We start with a nanobody of 123 residues, modelled against a PqqD family protein from an uncultured Eubacterium species.

The target sequence: MKQTDGYLLRKVAEDYVLVPYGKRTEEVSQLITLSETAAFIYQCAGVADSLDDLVQMVCREYAADAAVVREDVCNVLTVLKTQGVLS

The starting design: QVQLQESGGGLVQAGGSLRLTCALSERTSSIQIMGWFRQPPGKEREFVASLRLENGRTHYTDSVKGRFTISRDNAENTLYLQMNSLKTEDTAVYYCAAIDLEYYSISDFKIYWGQGTQVTVSS

The two are predicted to dock like this:
């Protein structure tokens, strides 16, 4: 998985925001708001070697059951990909 | 209650074309994105294309760029996937999805899935 170039992740108040920069601002004028969990998944997706690796990173962070985490991770990845911020 | 029904799948030779249709049973104002996913044999479901309903902005996975076009009619209840120059690796069950979320927000969402339509591309 790969994060789309031209976004910076910033914490703003209680949420996280993907902020377009550089040439990305020519295509995107809106900020994308992420929950803390969605932001963590987004960050891990940039460095994970596989979906299984990503699920393990999330399991370690939240001390949660792998089956539940996998479903939540897949749903978040689905939404991130449809927004064009992950490929 | 939101329901999605795909149609238009079938058997086609490599190099051929198919047009998939997804009928949305009812529109809610909170559905912001629609898209197509596919599940190749023995593999995980993967993203194909998406369309943001408000402004028509599209995104495509790299392997289908230039060959597939996502679109919808003006009535906003039907989504299409025009698939040209089909390859054997495009063989999959194709799923329509509707995503209920705040505009550009990934904090609270729901994903509605269709039942799938089989696309088989033969050499």
């Amino acid at each position: 998985m790969k994060q789309t170039d031209g976004y910076l992740l910033r914490k703003v108040a209680e949420d996280y925001v993907l902020v377009p920069y550089g040439k990305r601002t020519e295509e995107v004028s809106q900020l994308i708001t992420l929950s803390e969990t969605a932001a963590f998944i987004y960050q891990c997706a940039g460095v994970a070697d596989s979906l299984d690796d990503l699920v393990q990173m999330v399991c370690r962070e939240y001390a949660a059951d792998a089956a539940v985490v996998r479903e939540d991770v897949c749903n978040v990845l689905t939404v991130l990909k449809t927004q064009g911020v992950l490929s | 209650q939101v329901q999605l029904q795909e149609s238009g799948g079938g058997l086609v030779q490599a190099g051929g074309s198919l047009r998939l249709t997804c009928a949305l049973s009812e529109r809610t104002s909170s559905i912001q994105i629609m898209g197509w996913f596919r599940q190749p044999p023995g593999k995980e479901r993967e993203f194909v294309a998406s369309l943001r309903l408000e402004n028509g902005r599209t995104h495509y996975t790299d392997s289908v760029k230039g060959r597939f076009t996502i679109s919808r009619d003006n009535a906003e209840n039907t989504l299409y996937l025009q698939m040209n120059s089909l390859k054997t690796e495009d063989t999959a069950v194709y799923y329509c999805a509707a995503i209920d979320l705040e505009y550009y927000s990934i904090s609270d969402f729901k994903i509605y899935w269709g039942q799938g339509t089989q696309v088989t591309v033969s050499s």

Every structure and binding outcome here comes from computation rather than experiment. Numbering is sequential along each chain, without an antibody scheme.

The nanobody sits against a target helix running from Asn75 to Gln83, covering it with framework residues Phe37, Phe47 and Trp113 and CDR3 residues Ile99, Phe109 and Ile111. CDR1 and CDR2 meet the end of that helix, while CDR3 also forms backbone hydrogen bonds with a target strand at Thr33. Each mutant is made from, and compared with, the best design so far, which we call the reference.

We begin with R52M + I106V, which ranks better than the starting design. In CDR2, Arg52 hydrogen-bonds to target Gln83, whereas methionine packs against it. In CDR3, Val106 keeps the backbone bond to target Thr33 and the packing on Leu34, Val79 and Leu80, trading Ile32 for Ala38. The smaller branched side chain may fit this hydrophobic patch better, though either substitution could be responsible. This mutant becomes the reference.

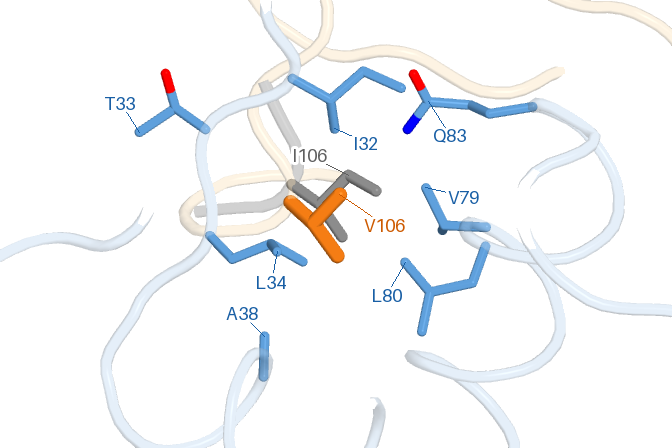
I106V among target Ile32, Thr33, Leu34, Ala38 and Val79, with the old side chain gray, the new one orange and target residues blue. Only one of the repeated predictions is pictured each time, with dashes for its possible hydrogen bonds; some don't hold up in repeat predictions, and the text doesn't count them.

With I99T + V106G, the predicted loss is large. In the reference, Ile99 rests on target Val79 and Thr82, and Val106 sits between strand and helix. The mutant has no reliable pose, but a polar threonine and a flexible glycine plausibly strip CDR3 of hydrophobic support. We keep the reference.

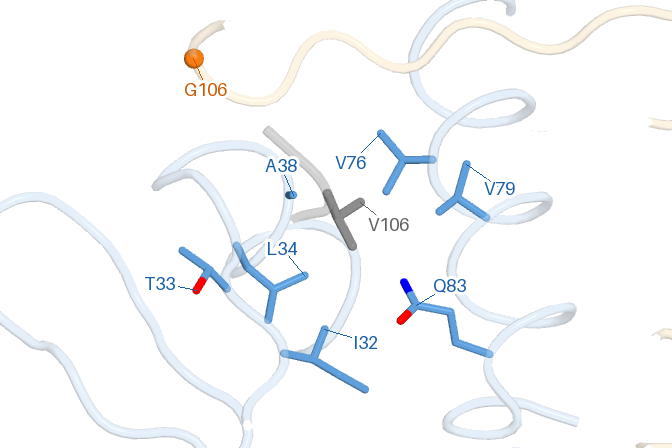
V106G laid onto the earlier pose, near target Leu34, Ala38 and Val79.

S29D + Q32K leaves predicted binding essentially unchanged. Neither CDR1 position touches the target consistently, before or after, so the new charges probably face solvent. Neither is carried forward.

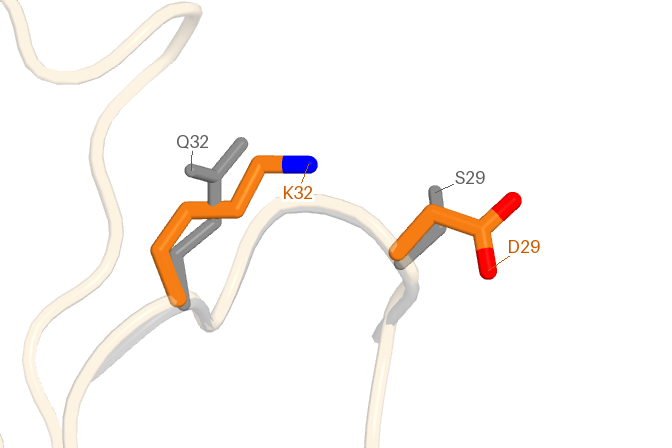
S29D and Q32K, with no target residue close enough to draw.

Next, M34L + L101M ranks about level with the reference. Position 34 in CDR1 stays off the target. In CDR3, Leu101 only grazes target Val79 and Gln83, while methionine packs against Val79. Elsewhere, binder Ile33 gains contact with target Thr82, and binder Ser107 loses its bond to target Ser35. These small shifts may cancel, and the reference stands.

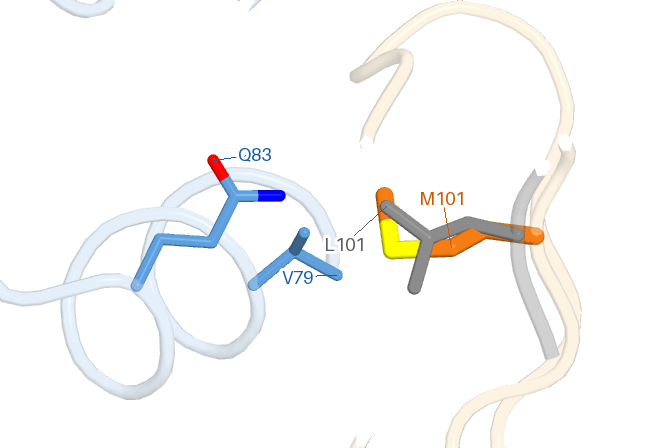
L101M beside target Val79 and Gln83.

E54H + S107K gives a predicted gain. In CDR3, Ser107 hydrogen-bonds to the backbone of target Ser35. The longer, positive lysine packs against Ser35 and Asp15 and forms a salt bridge with Asp15. Its neighbor Val106 gains a backbone bond to target Ser35 while losing contact with Leu80. In CDR2, His54 gives up the glutamate's hydrogen bond to target Gln30. The new charge pair is the likelier explanation, although the substitutions are not tested separately. Both enter the reference.

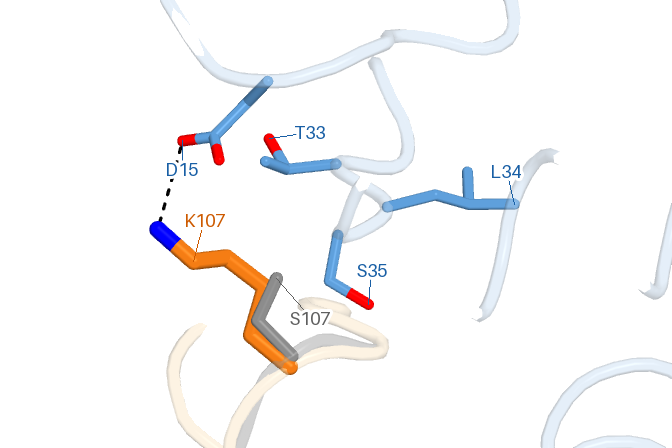
S107K with target Asp15, Thr33, Leu34 and Ser35.

M52L + K107S ranks worse than this new reference. Position 52 makes only glancing contact either way. Restoring Ser107 recovers its hydrogen bond to target Ser35, but the Asp15 salt bridge goes, as does the backbone bond between binder Val106 and Ser35. New hydrogen bonds from binder His54 and Asn55 to target Ser29 apparently do not compensate.

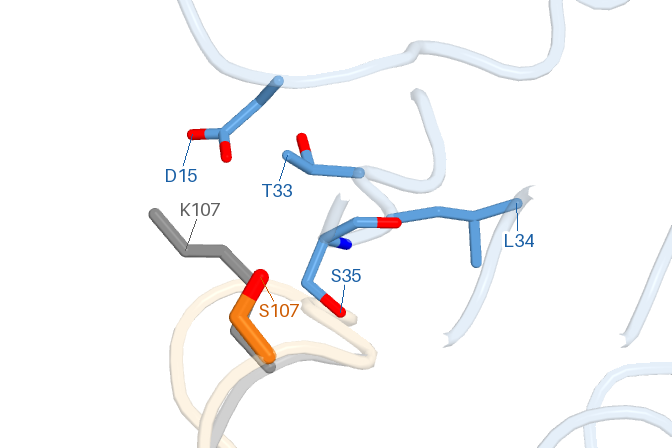
K107S beside target Asp15 and Ser35.

The calculation is largely indifferent to Q32K + H54D. Neither position holds a lasting target contact in the reference or the mutant, so these charges in CDR1 and CDR2 seem to find no partner. We leave both behind.

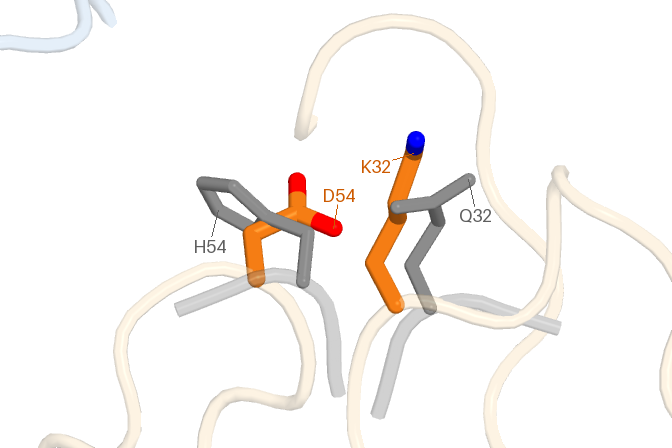
H54D and Q32K, with no target residue within drawing distance.

S50Q + R57K is strongly disfavored. In the reference, both CDR2 residues hydrogen-bond to the target's backbone, Ser50 at Thr82 and Arg57 at Glu27, and pack against those same residues. The mutant cannot be placed with confidence. Glutamine may crowd the helix, and lysine may fail to replace arginine's broad hydrogen-bonding group.

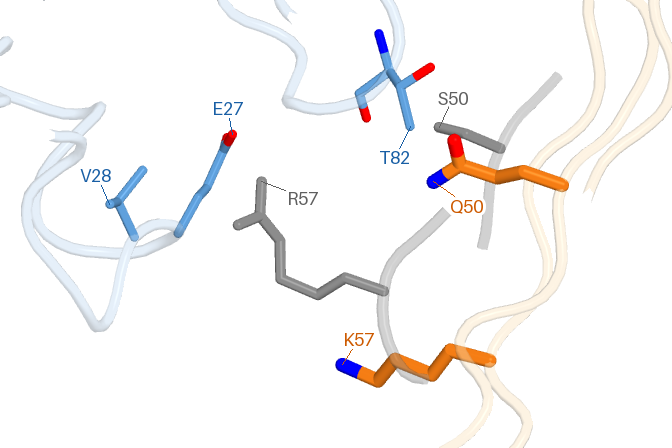
S50Q and R57K near target Glu27, Val28 and Thr82.

I99V + Y104L is expected to reduce affinity. Shortening Ile99 preserves contact with target Val79 but loses Thr82. Further along CDR3, Tyr104 lies against target Gln30 and Gln83, while leucine keeps Gln30 and bonds to Gln83 through its backbone. Binder His54 also gains a hydrogen bond to Gln30, so the lost packing may outweigh the added polar contacts.

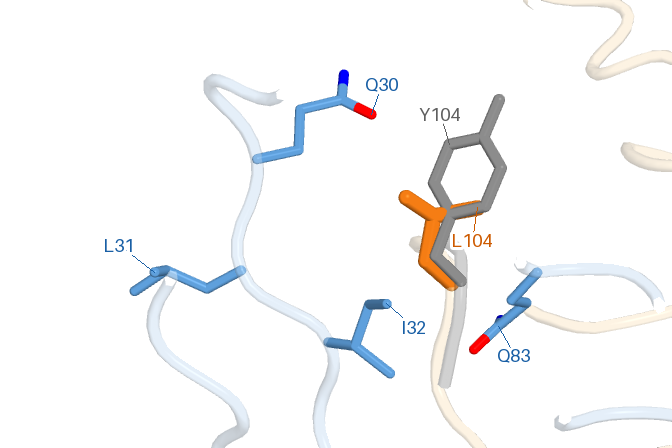
Y104L with target Gln30, Leu31, Ile32 and Gln83.

For M52Q + K107A, predicted binding is reduced. Gln52, like the methionine, only brushes the target. Ala107 still touches target Ser35 but cannot pair with Asp15, and binder Val106 again loses its backbone bond to Ser35. This repeated pattern argues for lysine, although position 52 changes both times.

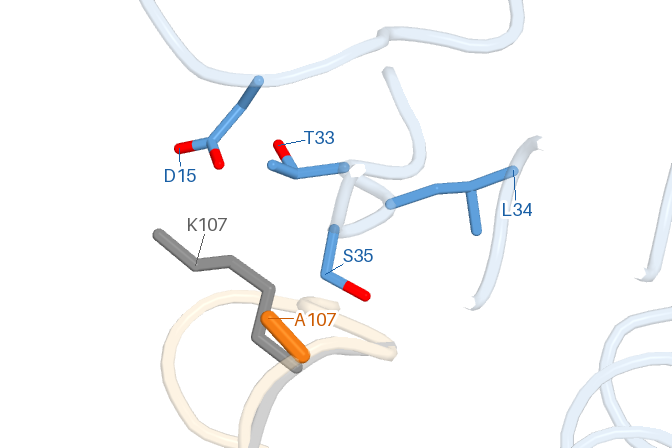
K107A near target Asp15 and Ser35.

Now S105N + I111Y, which ranks far worse. In the reference CDR3, Ser105 hardly meets target Thr33, whereas Ile111 sits against Asn75, Thr78 and Val79 on the target helix. No dependable pose emerges, so we can only infer that tyrosine is a poor match for the isoleucine's site.

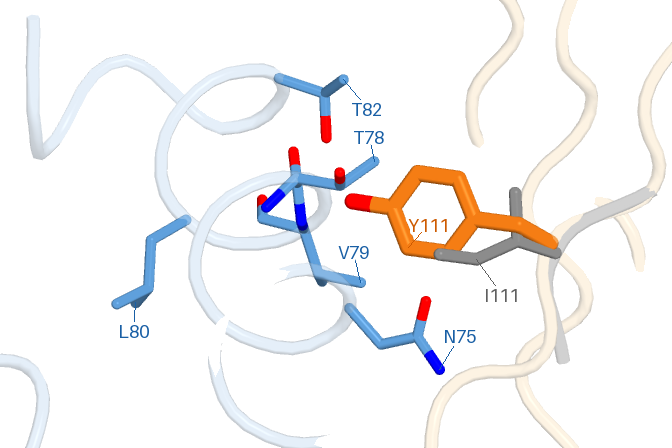
I111Y superimposed on the earlier pose, beside target Asn75, Thr78 and Val79.

S50R + Y104F brings a large predicted loss. Arg50 retains serine's hydrogen bond and packing at target Thr82. Phe104 keeps target Gln30 and gains a backbone bond to Thr33, but both it and binder His59 lose their packing against target Gln83. The bulky arginine might disturb the fit at the helix end, though these modest changes do not fully explain the size of the loss.

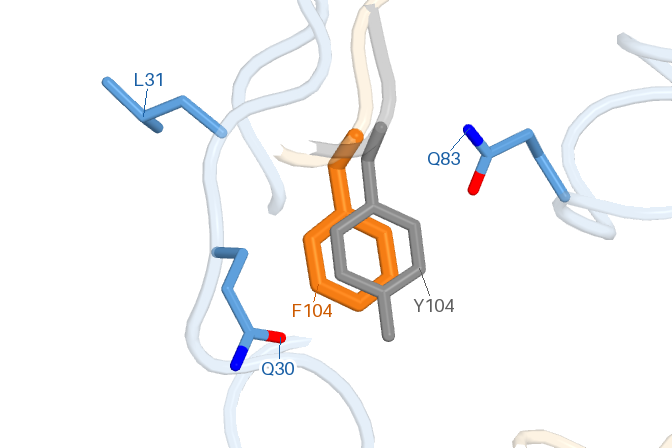
Y104F with target Gln30, Leu31 and Gln83.

S105Y + I111R is heavily disfavored by the calculation. It puts a large ring at a lightly engaged position and a charge where Ile111 covers target Val79 and its neighbors. Burying that charge could be costly, but there is no trustworthy pose to confirm it.

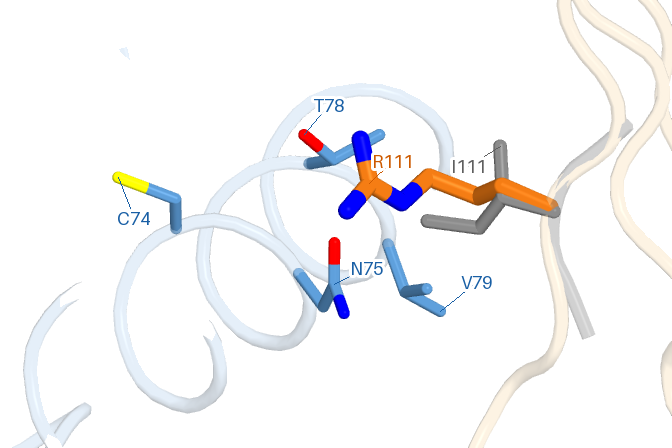
I111R laid onto the earlier pose, near target Cys74, Asn75, Thr78 and Val79.

L101Y + I111L ranks far below the reference. Tyr101 turns a marginal contact into a hydrogen bond with target Gln83, and binder Tyr104 gains a backbone bond to target Thr33. Leu111 keeps target Asn75 and Thr78 but loses Val79. Since leucine and isoleucine differ only in branching, shape may matter at position 111, although the added ring at 101 could also be responsible.

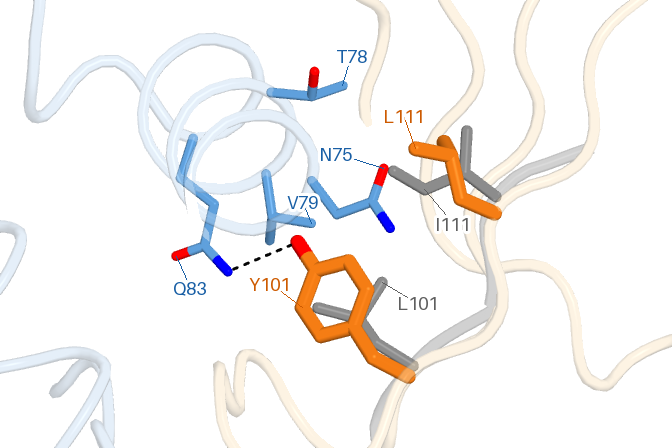
I111L and L101Y along target Asn75, Thr78, Val79 and Gln83.

With R57N + V106S, predicted binding falls sharply. Asn57 preserves the hydrogen bond to target Glu27 but not the packing. Ser106 loses the backbone bonds to target Thr33 and Ser35 and only skims Leu34, Ala38 and Val79, while binder Ile33 slips off target Gln83. As with glycine, we can infer that a hydrophobic side chain at 106 helps hold the backbone in place.

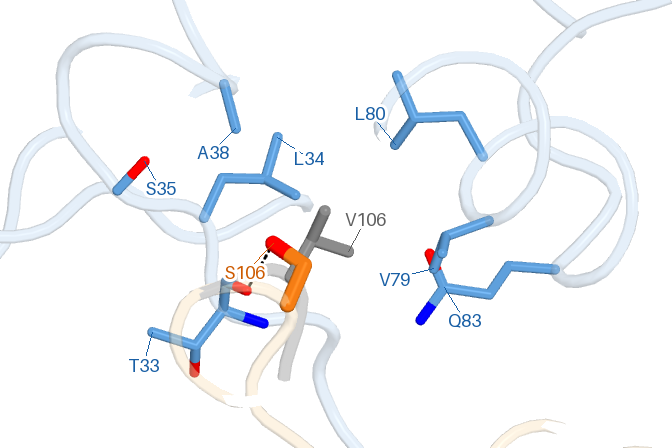
V106S among target Thr33, Leu34, Ser35, Ala38 and Val79.

I33Q + M52S is expected to reduce affinity greatly. In CDR1, Ile33 packs against target Thr82 and Gln83, which glutamine scarcely touches, and Ser52 loses even the methionine's light contact. Binder Val106 also leaves target Ala38, though binder Tyr104 gains a backbone bond to target Thr33. The helix end probably loses useful nonpolar cover.

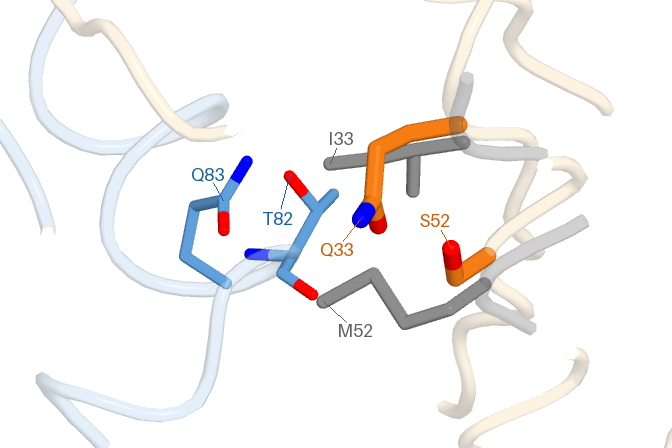
I33Q and M52S beside target Thr82 and Gln83.

K107N + I111H ranks much worse. Neutral asparagine cannot form the salt bridge with target Asp15, and histidine puts a polar ring where isoleucine meets the helix. Both could hurt, but the pose is too uncertain to read new contacts.

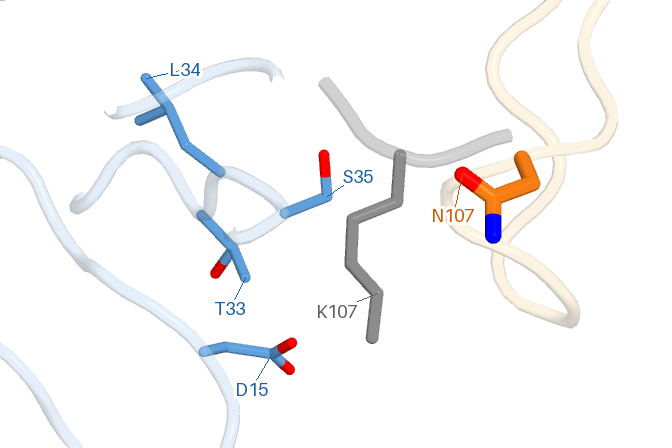
K107N placed on the earlier pose, near target Asp15 and Ser35.

For S50W + S105D, the calculation predicts a severe loss. Tryptophan replaces the small serine bonded to target Thr82, and aspartate adds a charge near target Thr33. No reliable pose is found. Crowding at position 50 would fit the glutamine and arginine mutants too, though each carries another substitution.

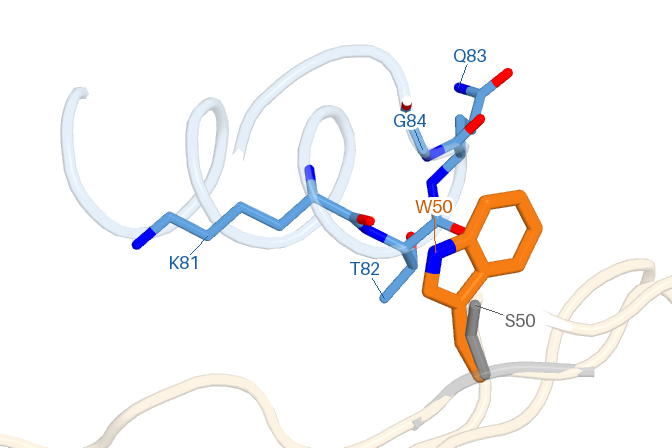
S50W with target Lys81, Thr82, Gln83 and Gly84.

R57N + H59S is strongly disfavored. Asn57 now keeps only a faint contact with target Glu27. His59 packs against target Gln83 and Gly84, whereas serine just reaches Gly84. In CDR3, Tyr103 gains packing on target Gln30 and Tyr104 a backbone bond to target Thr33, apparently too little to offset the shortened CDR2 side chains.

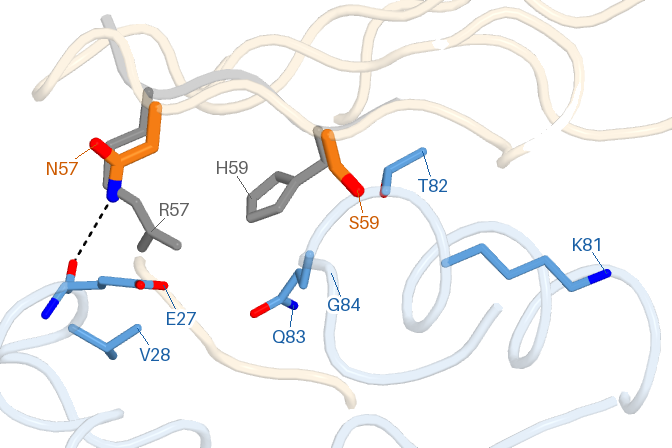
H59S and R57N near target Glu27, Gln83 and Gly84.

The best design overall therefore carries R52M + E54H + I106V + S107K. It ranks far better than the start, and its interface is predicted with confidence.

Its sequence: QVQLQESGGGLVQAGGSLRLTCALSERTSSIQIMGWFRQPPGKEREFVASLMLHNGRTHYTDSVKGRFTISRDNAENTLYLQMNSLKTEDTAVYYCAAIDLEYYSVKDFKIYWGQGTQVTVSS

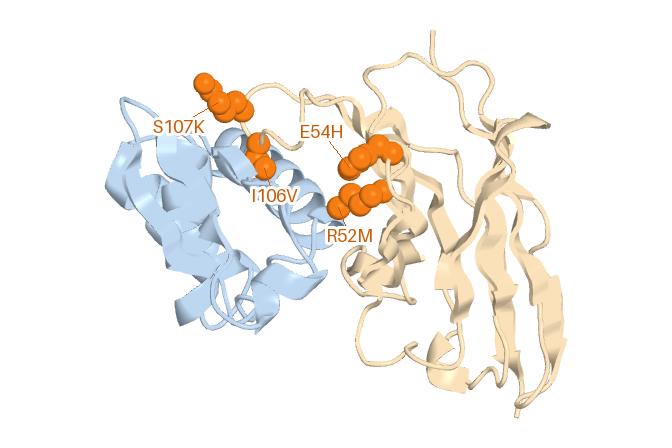
The whole final complex, with the target pale blue, the binder pale orange and side chains that differ from the start as orange spheres.

So what does this target want? Because substitutions come in pairs, each preference is an inference. The predictions favor a close hydrophobic cover over the target helix, supplied by binder Ile33, Ile99 and Ile111 together with Phe37, Phe47, Phe109 and Trp113. Those aromatic residues are never varied, nor is binder Glu44, which pairs with target Arg70.

Along the target strand, they favor a branched hydrophobic residue such as valine at binder position 106, its backbone bonded to target Thr33 and Ser35, and lysine at 107 to reach target Asp15. Binder Tyr104 adds packing against target Gln30 and Gln83. In CDR2, they favor a small serine at 50, with Arg57 against target Glu27 and His59 at the helix end.

They argue against bulk at binder position 50, glycine or serine at 106, and replacing Lys107 or the isoleucines on the helix. Charges away from the interface make little difference, and an extra hydrogen bond is not expected to rescue a design that gives up this packing.